# Fitting a minibinder to an arginine-rich helical surface

How does a small protein grip a surface crowded with positive charge? Long, flexible arginines need partners to make up for the water they lose on binding, while the hydrophobic side chains between them need cover. That was the problem posed by our target, an OmpR/PhoB-type domain-containing protein from Micromonosporaceae.

Target sequence: MAPTTQPVRITIELTVPTGEAAAVLQQLRPLAVRYASPPAEEPREAAKETGDAVHVFPDTRTVTYRDNEITLTRREFDLLLHLAEHPRRVFGRGQLLRSVWGTDEVGQRTVDVHVRRLRQKLGTPNPLLATIRGVGYRLHDRAELVIVR

Starting binder: MSKKEERRKIVRNRVYKLFKKHGKSDEAFDKYIEMTKDNIDEFDRMSLADIEFIALEAIEDLN

Predicted starting complex, target first:
Amino acid sequence: MAPTTQPVRITIELTVPTGEAAAVLQQLRPLAVRYASPPAEEPREAAKETGDAVHVFPDTRTVTYRDNEITLTRREFDLLLHLAEHPRRVFGRGQLLRSVWGTDEVGQRTVDVHVRRLRQKLGTPNPLLATIRGVGYRLHDRAELVIVR
Amino acid sequence: MSKKEERRKIVRNRVYKLFKKHGKSDEAFDKYIEMTKDNIDEFDRMSLADIEFIALEAIEDLN
Repeated sequence: MAPTTQPVRITIELTVPTGEAAAVLQQLRPLAVRYASPPAEEPREAAKETGDAVHVFPDTRTVTYRDNEITLTRREFDLLLHLAEHPRRVFGRGQLLRSVWGTDEVGQRTVDVHVRRLRQKLGTPNPLLATIRGVGYRLHDRAELVIVR
Repeated sequence: MSKKEERRKIVRNRVYKLFKKHGKSDEAFDKYIEMTKDNIDEFDRMSLADIEFIALEAIEDLN
């Protein structure tokens, strides 16, 4: 039987005294670095960090890029998160209206408006969002984006 | 002035009036115009009702 190296999810819930959170997070940082950016054993130029990726935090509804918070409207955040949660799936504009707006009673160009706003606010070197002509939108195959739960 | 430019002025005035109807400052409107400056081509192809829907979303998000 070939060995299976399936990842496991580890959830840790800590209650810390007020004022000790920074120290606790500092102790946890080496683990986050190790498992978020596995070290290359091969000769890569430098360790590639997830710091150049867009980080999406669903719990706080925040987005960061290169240590800067990117201000998104509620709808822009929901659209980005929906696409990021289904990275290989193409969504039609009607599907996005129903899933993100909760209605298909507004014009489909509403989606195009919000995609353009996202592209302007998140002008990463590799695009995050792909247009699939005649079909809709998806997360770009080469998007550098991480959802941090 | 072209028909597009005339419509854009009409749309801008409608959105401005919508902002004032909801008690928003001129600064909030200016922020919205900046946020949407690159959506002109989409707005040219949208109904006024859909443009106002998008503005109402922003009004709920802007102070």

Every structure and binding effect here was computed, and none was measured. The binder had 63 residues, so any residue I name with a higher number belongs to the target.

## Helix 2 and the tip of helix 3

The first mutant had leucine in place of Met35, aspartate in place of Asn39 and asparagine in place of Asp61. Met35 had rested against the target's Thr73 and Arg117, Asn39 had hydrogen-bonded to Arg117 and the Val113 backbone, and Asp61 had formed a salt bridge with Arg74. Predicted affinity fell sharply. No reliable binding arrangement emerged, so I cannot single out a cause.

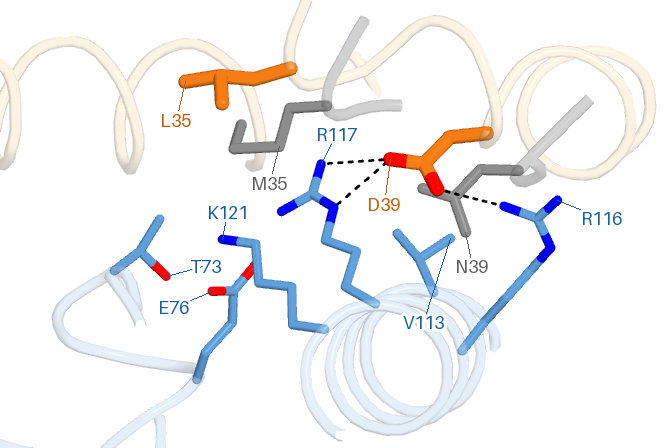
Aspartate 39 and leucine 35 near Thr73, Val113 and Arg117, with old side chains gray, new ones orange and target residues blue. Dashes in these pictures mark polar contacts in a single prediction; only those that persist from model to model count as bonds in the text.

Next came serine in place of Thr36, aspartate in place of Asn39 and lysine in place of Arg45. Thr36 had grazed Arg117, Asn39 had bonded to it, and Arg45 had lain against Arg109. Predicted binding hardly changed. Ser36 hydrogen-bonded to Arg117 and Asp39 paired with Arg116 and Arg117, but lost backbone bonds and packing may have offset those gains.

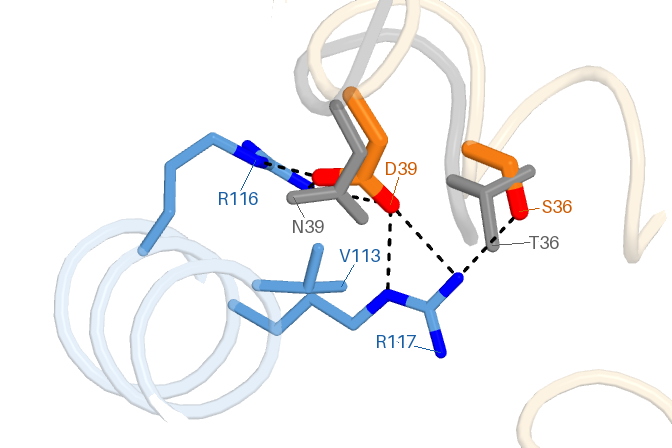
Aspartate 39 and serine 36 with Val113, Arg116 and Arg117.

## The loop and its flanking helices

Leucine in place of Met46 came with glutamate in place of Asp50 and asparagine in place of Asp61. The loop methionine had covered Arg109 and Val113, Asp50 had bonded to the Gly107 backbone, and Asp61 had held Arg74. This was a much poorer predicted binder, with no dependable docking. Even conservative replacements alter shape and reach, which may have mattered here.

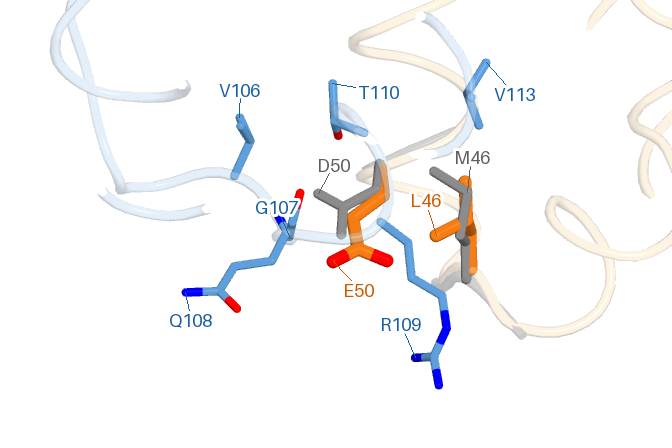
Glutamate 50 and leucine 46, overlaid on the earlier complex near Gly107, Arg109 and Val113.

Another mutant carried alanine in place of Lys31, glycine in place of Asp38 and asparagine in place of Asp61. Lys31 had no lasting contact, Asp38 had bonded through its backbone to Arg116, and Asp61 had paired with Arg74. The modelled interaction got far weaker, and its geometry was uncertain. Glycine may have loosened helix 2, and two acids were gone.

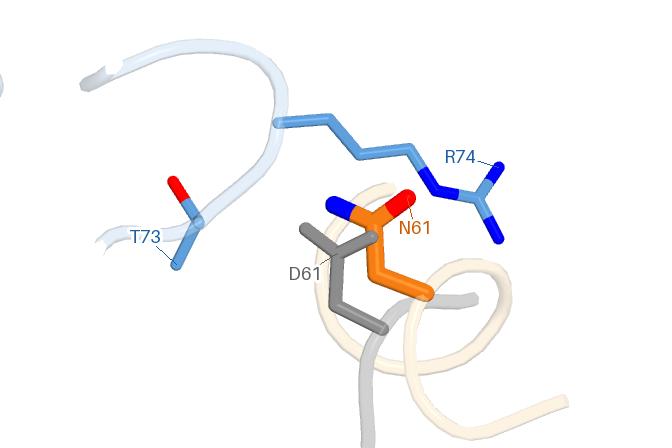
Asparagine 61, overlaid on the earlier complex beside Thr73 and Arg74.

Then came leucine in place of Met35, asparagine in place of Phe53 and arginine in place of Glu57. Met35 had touched Thr73 and Arg117, and Phe53 had covered Trp101 and Val106. Glu57 had paired with Arg75 and hydrogen-bonded to Trp101 and His114. The set was predicted to weaken binding severely, leaving no credible complex. Reversing the charge opposite Arg75 was a plausible cause.

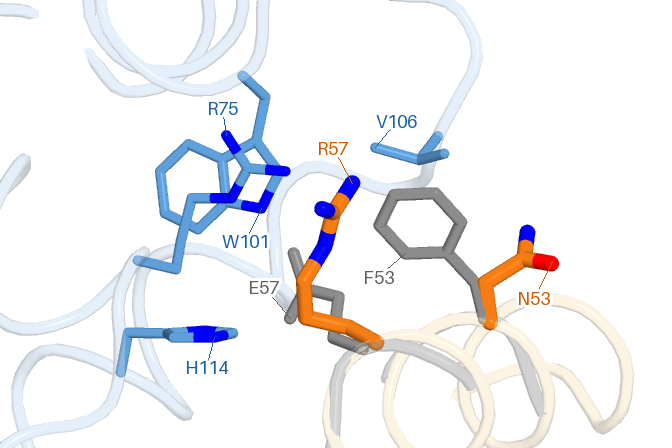
Arginine 57 and asparagine 53, overlaid on the earlier complex near Arg75, Trp101, Val106 and His114.

Tryptophan in place of both Met35 and Asp61 accompanied asparagine in place of Asp38. The old residues had met Thr73, Arg74, Arg116 and Arg117. Predicted affinity dropped steeply, and the binder found no settled position. The bulky rings may have crowded the area around Thr73.

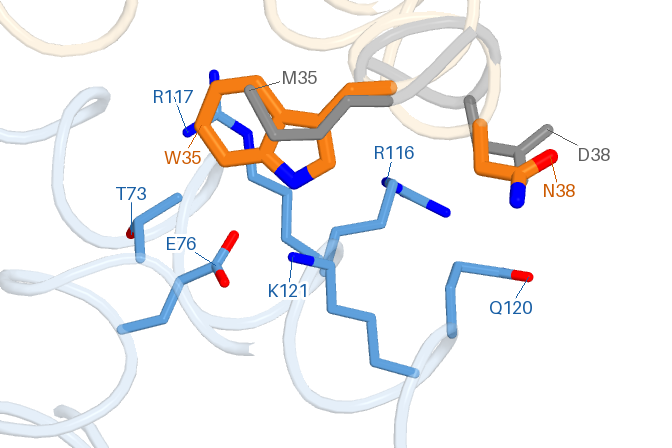
Tryptophan 35 and asparagine 38, overlaid on the earlier complex near Thr73, Arg116 and Arg117.

## Opposite the target's Arg109 to Lys121

The next mutant had glutamate in place of both Ile10 and Ala58, and aspartate in place of Glu42. Of the old residues, only Glu42 had steady contacts, pairing with Arg116 and touching Asp112 and Val113. Predicted affinity rose, and this became the best design so far. Asp42 kept the salt bridge without pressing on the acidic Asp112, Glu58 brushed Thr73, and Glu10 made no steady contact. Extra negative charge may have helped, though no replacement was tested alone.

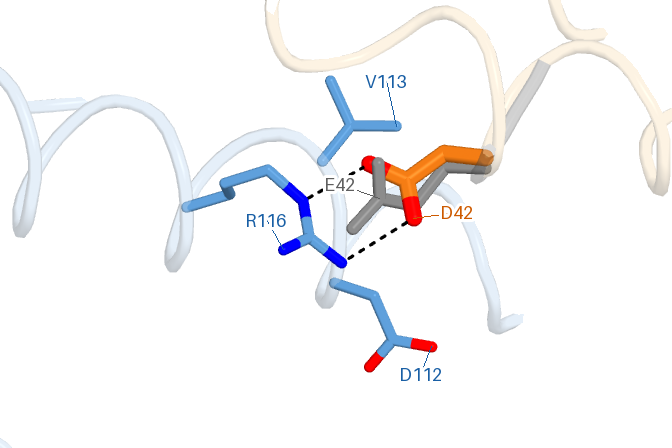
Aspartate 42 with Asp112, Val113 and Arg116.

Onto that design went leucine in place of both Met35 and Phe53, and serine in place of Thr36. Met35 now reached Lys121 as well as Thr73 and Arg117, Thr36 skimmed Arg117, and Phe53 covered Trp101 and Val106. The modelled interaction stayed about as strong, and the mutant was set aside. Leu53 lost its contacts, while Ser36 and Tyr32 gained hydrogen bonds to Arg117, perhaps in compensation.

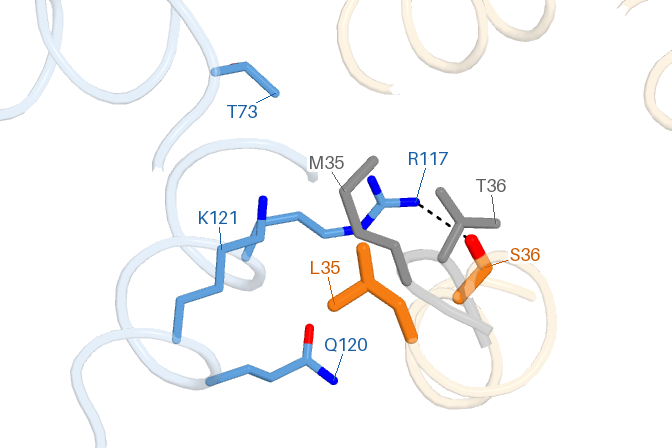
Leucine 35 and serine 36 with Thr73, Arg117, Gln120 and Lys121.

Leucine in place of Met35 returned, with lysine in place of Arg45 and asparagine in place of Asp61. The originals had touched Thr73, Arg117 and Lys121, lain against Arg109, and held Arg74, respectively. The result was a far poorer predicted binder. Leu35 retained only Lys121, Lys45 stayed by Arg109, and Asn61 traded Arg74 for Thr73. Loosening the hold on both Arg117 and Arg74 may have been too much.

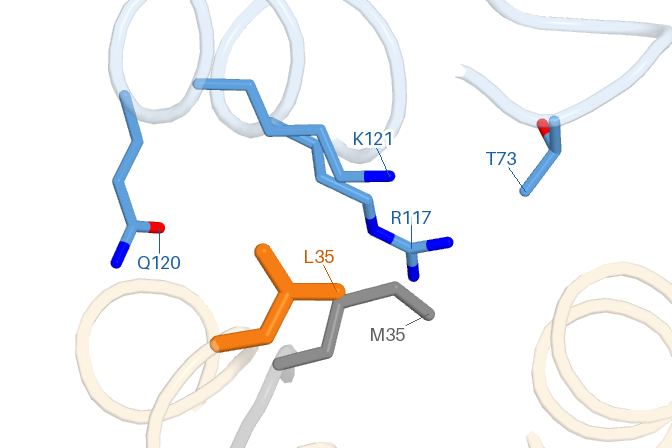
Leucine 35 with Thr73, Arg117, Gln120 and Lys121.

Glutamate in place of Asp42 and alanine in place of Glu58 restored two starting residues, alongside leucine in place of Arg45. Asp42 had paired with Arg116, Glu58 had brushed Thr73, and Arg45 had adjoined Arg109. Predicted affinity fell a long way. Glu42 and Leu45 kept those partners, but Ala58 had none, and Met35 slipped off Thr73 and Lys121. This hinted that Asp42, Glu58 or both had contributed to the earlier gain.

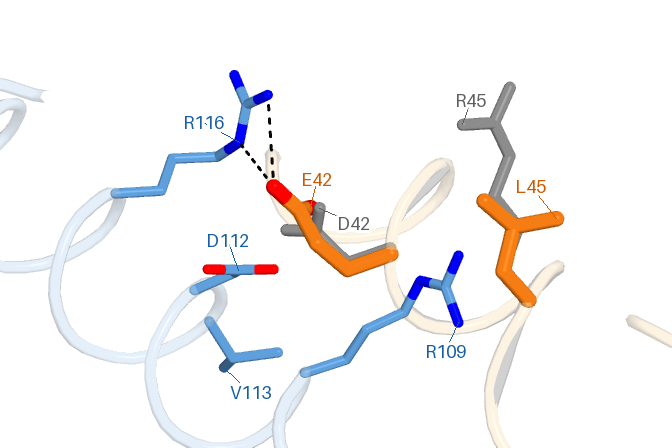
Glutamate 42 and leucine 45 with Arg109, Asp112, Val113 and Arg116.

Serine in place of Thr36 and aspartate in place of Asn39 now joined asparagine in place of Asp61. Thr36 had grazed Arg117, Asn39 had contacted Val113 and Arg117, and Asp61 had held Arg74. The combination was predicted to strengthen binding and became the best design so far.

Ser36 and Tyr32 hydrogen-bonded to Arg117, and Asp39 bridged Arg116 and Arg117. Asn61 bonded to the Leu72 backbone and lay against Thr73, while Glu58 now paired with Arg117 and Lys121. Each replacement had appeared earlier without a gain, so their value probably depended on their neighbours.

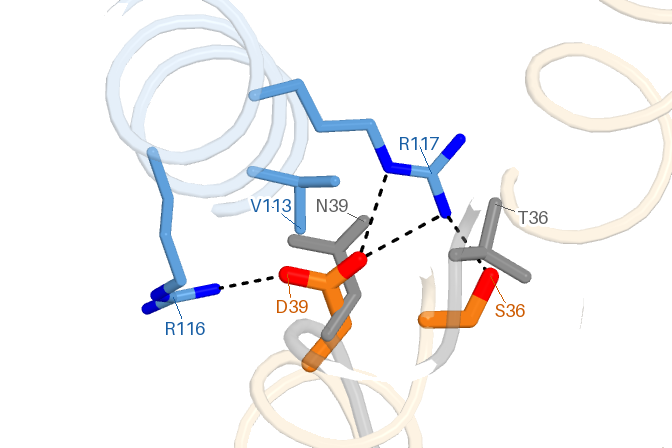
Aspartate 39 and serine 36 beside Val113, Arg116 and Arg117.

## Helix 3 and the acids of the interface

From there, a mutant took glutamate in place of Asp42, arginine in place of Ile54 and glutamine in place of Glu57. Asp42 had bridged Arg109 and Arg116, Ile54 had covered Val113 and His114, and Glu57 had engaged Arg75 and His114. The modelled interaction weakened greatly, with no trustworthy arrangement. Putting a positive charge against Val113 while removing the partner of Arg75 was probably costly.

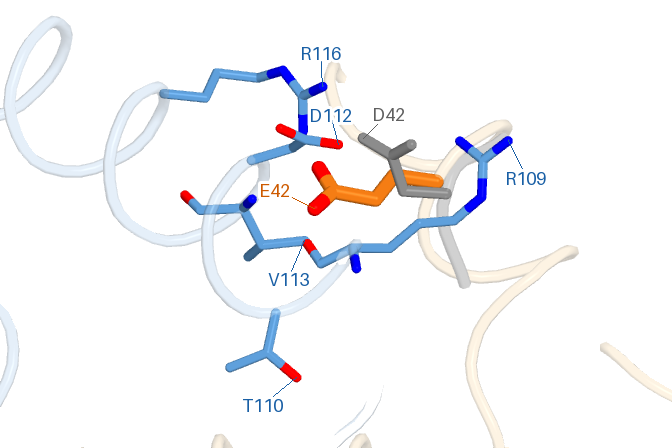
Glutamate 42, overlaid on the earlier complex near Arg109, Asp112, Val113 and Arg116.

Next were lysine in place of Glu6, alanine in place of Glu58 and aspartate in place of Asn61. Glu6 had no steady contact, Glu58 had paired with Arg117 and Lys121, and Asn61 had met Leu72 and Thr73. This was a poorer predicted binder. Asp61 recovered Arg74 and Phe53 returned to Trp101 and Val106, but apparently neither made up for the salt bridges missing at Ala58.

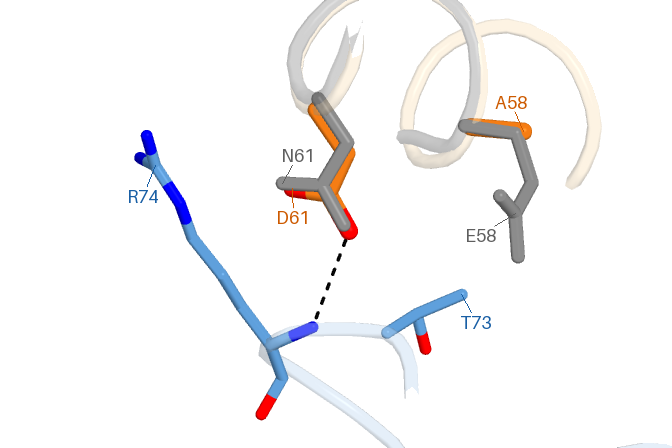
Aspartate 61 and alanine 58 near Thr73 and Arg74, with the earlier binder overlaid on the new complex.

Threonine in place of Tyr32 came with tryptophan in place of Asp42 and proline in place of Glu60. Tyr32 had held Arg117, Asp42 had bridged Arg109 and Arg116, and Glu60 had no steady partner. Predicted affinity plunged. Thr32 made no lasting contact, Trp42 touched only Val113, and Asp39 lost Arg117. The arginine network had thinned, and proline may also have distorted helix 3.

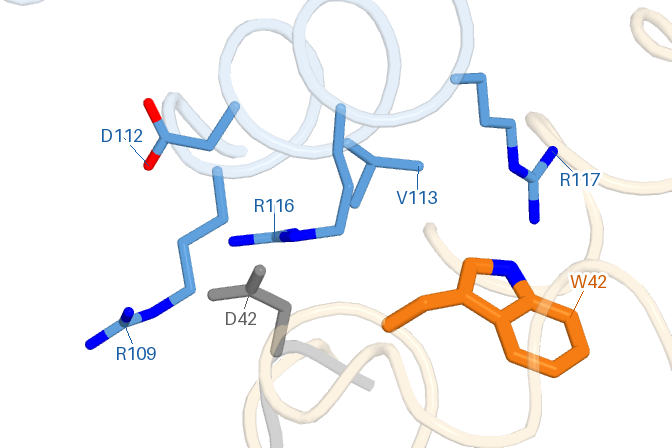
Tryptophan 42 with Arg109, Val113, Arg116 and Arg117.

Another mutant had glutamate in place of Tyr32, valine in place of Ile54 and leucine in place of Glu58. Tyr32 and Glu58 had both engaged Arg117, and Ile54 had covered Val113 and His114. These were predicted to weaken binding greatly, and no convincing complex formed. A new acid apparently could not offset the loss of the ring, Glu58's charge and some hydrophobic bulk.

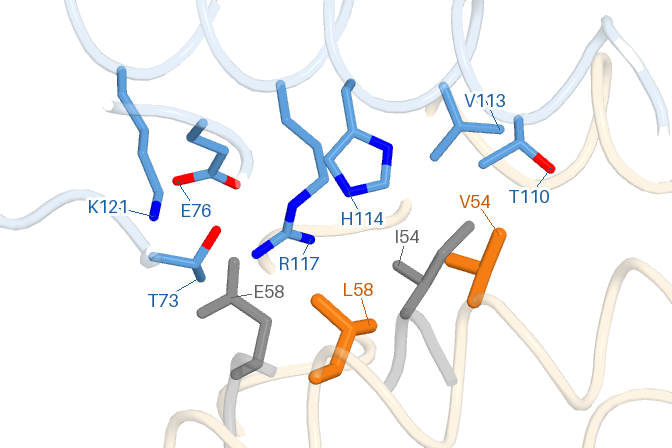
Leucine 58 and valine 54 with Thr73, Val113, His114, Arg117 and Lys121.

## Along helix 2 and across the loop

Asparagine in place of Asp30 accompanied leucine in place of both Ile40 and Arg45. Only Arg45 had a steady contact, against the like-charged Arg109. Predicted affinity was essentially unchanged, and the best design so far stayed. Leu45 still lay against Arg109, suggesting that the charge at position 45 mattered little here.

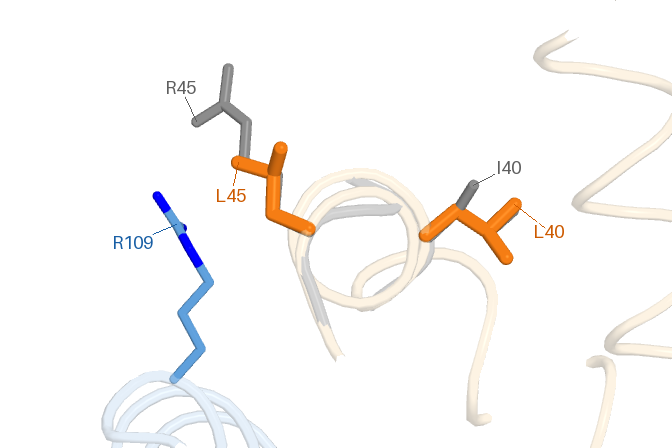
Leucine 45 and leucine 40, shown with Arg109.

Then came arginine in place of Asp38, isoleucine in place of Phe43 and glutamine in place of Glu58. Asp38 had skirted Arg116 and Gln120, Phe43 had covered Val113, and Glu58 had paired with Arg117 and Lys121. The modelled interaction got much weaker, with no reliable placement. A less negative binder plausibly suited this surface less well, though losing the ring could also have counted.

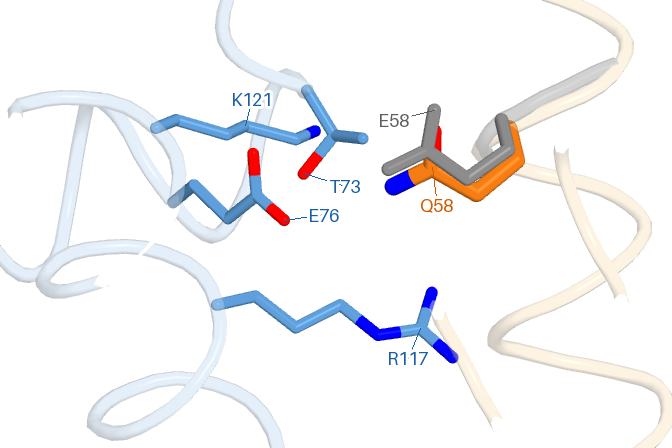
Glutamine 58, overlaid on the earlier complex near Thr73, Glu76, Arg117 and Lys121.

Arginine in place of Asp39 was combined with histidine in place of Arg45 and glutamate in place of Asp50. Asp39 had bridged Arg116 and Arg117, Arg45 had adjoined Arg109, and Asp50 had bonded to Gly107. Predicted affinity fell drastically, and the docking was uncertain. Repulsion between Arg39 and the target's arginines was a likely contributor.

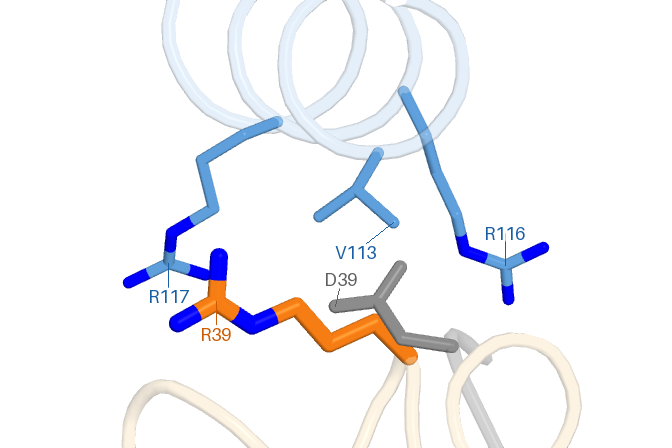
Arginine 39 with Val113, Arg116 and Arg117.

## What this target wants

The best design overall carried Glu10, Ser36, Asp39, Asp42, Glu58 and Asn61. It was a far better predicted binder than the start, with a confidently modelled interface.

Final binder: MSKKEERRKEVRNRVYKLFKKHGKSDEAFDKYIEMSKDDIDDFDRMSLADIEFIALEEIENLN

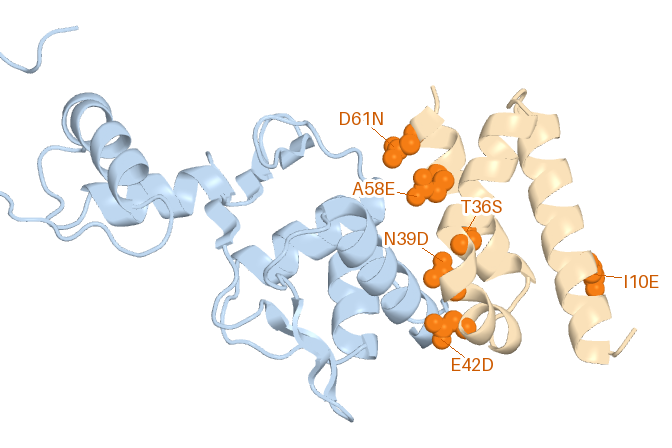
The final complex, with the target pale blue, the binder pale orange and side chains that differ from the start as orange spheres.

Because replacements came in groups, the lessons for single positions are inferences. The predictions favored acids facing the target's basic residues: Asp39 at Arg116 and Arg117, Asp42 at Arg109 and Arg116, Glu57 at Arg75, and Glu58 at Arg117 and Lys121. They also favored hydrophobic cover for Val113 from Phe43, Met46 and Ile54.

Around that core, Tyr32 and Ser36 supplied hydrogen bonds to Arg117, Met35 lay against it, and Asp50 reached the Gly107 backbone. Asparagine suited position 61 only in the company of Ser36, Asp39, Asp42 and Glu58, while positions 45 and 53 accepted leucine in some settings.

The predictions argued against new arginines at 38, 39, 54 or 57, tryptophans at 35, 42 or 61, and removing the charge at 58. Above all, they favored giving the target's arginines well-placed acidic partners while keeping Val113 covered.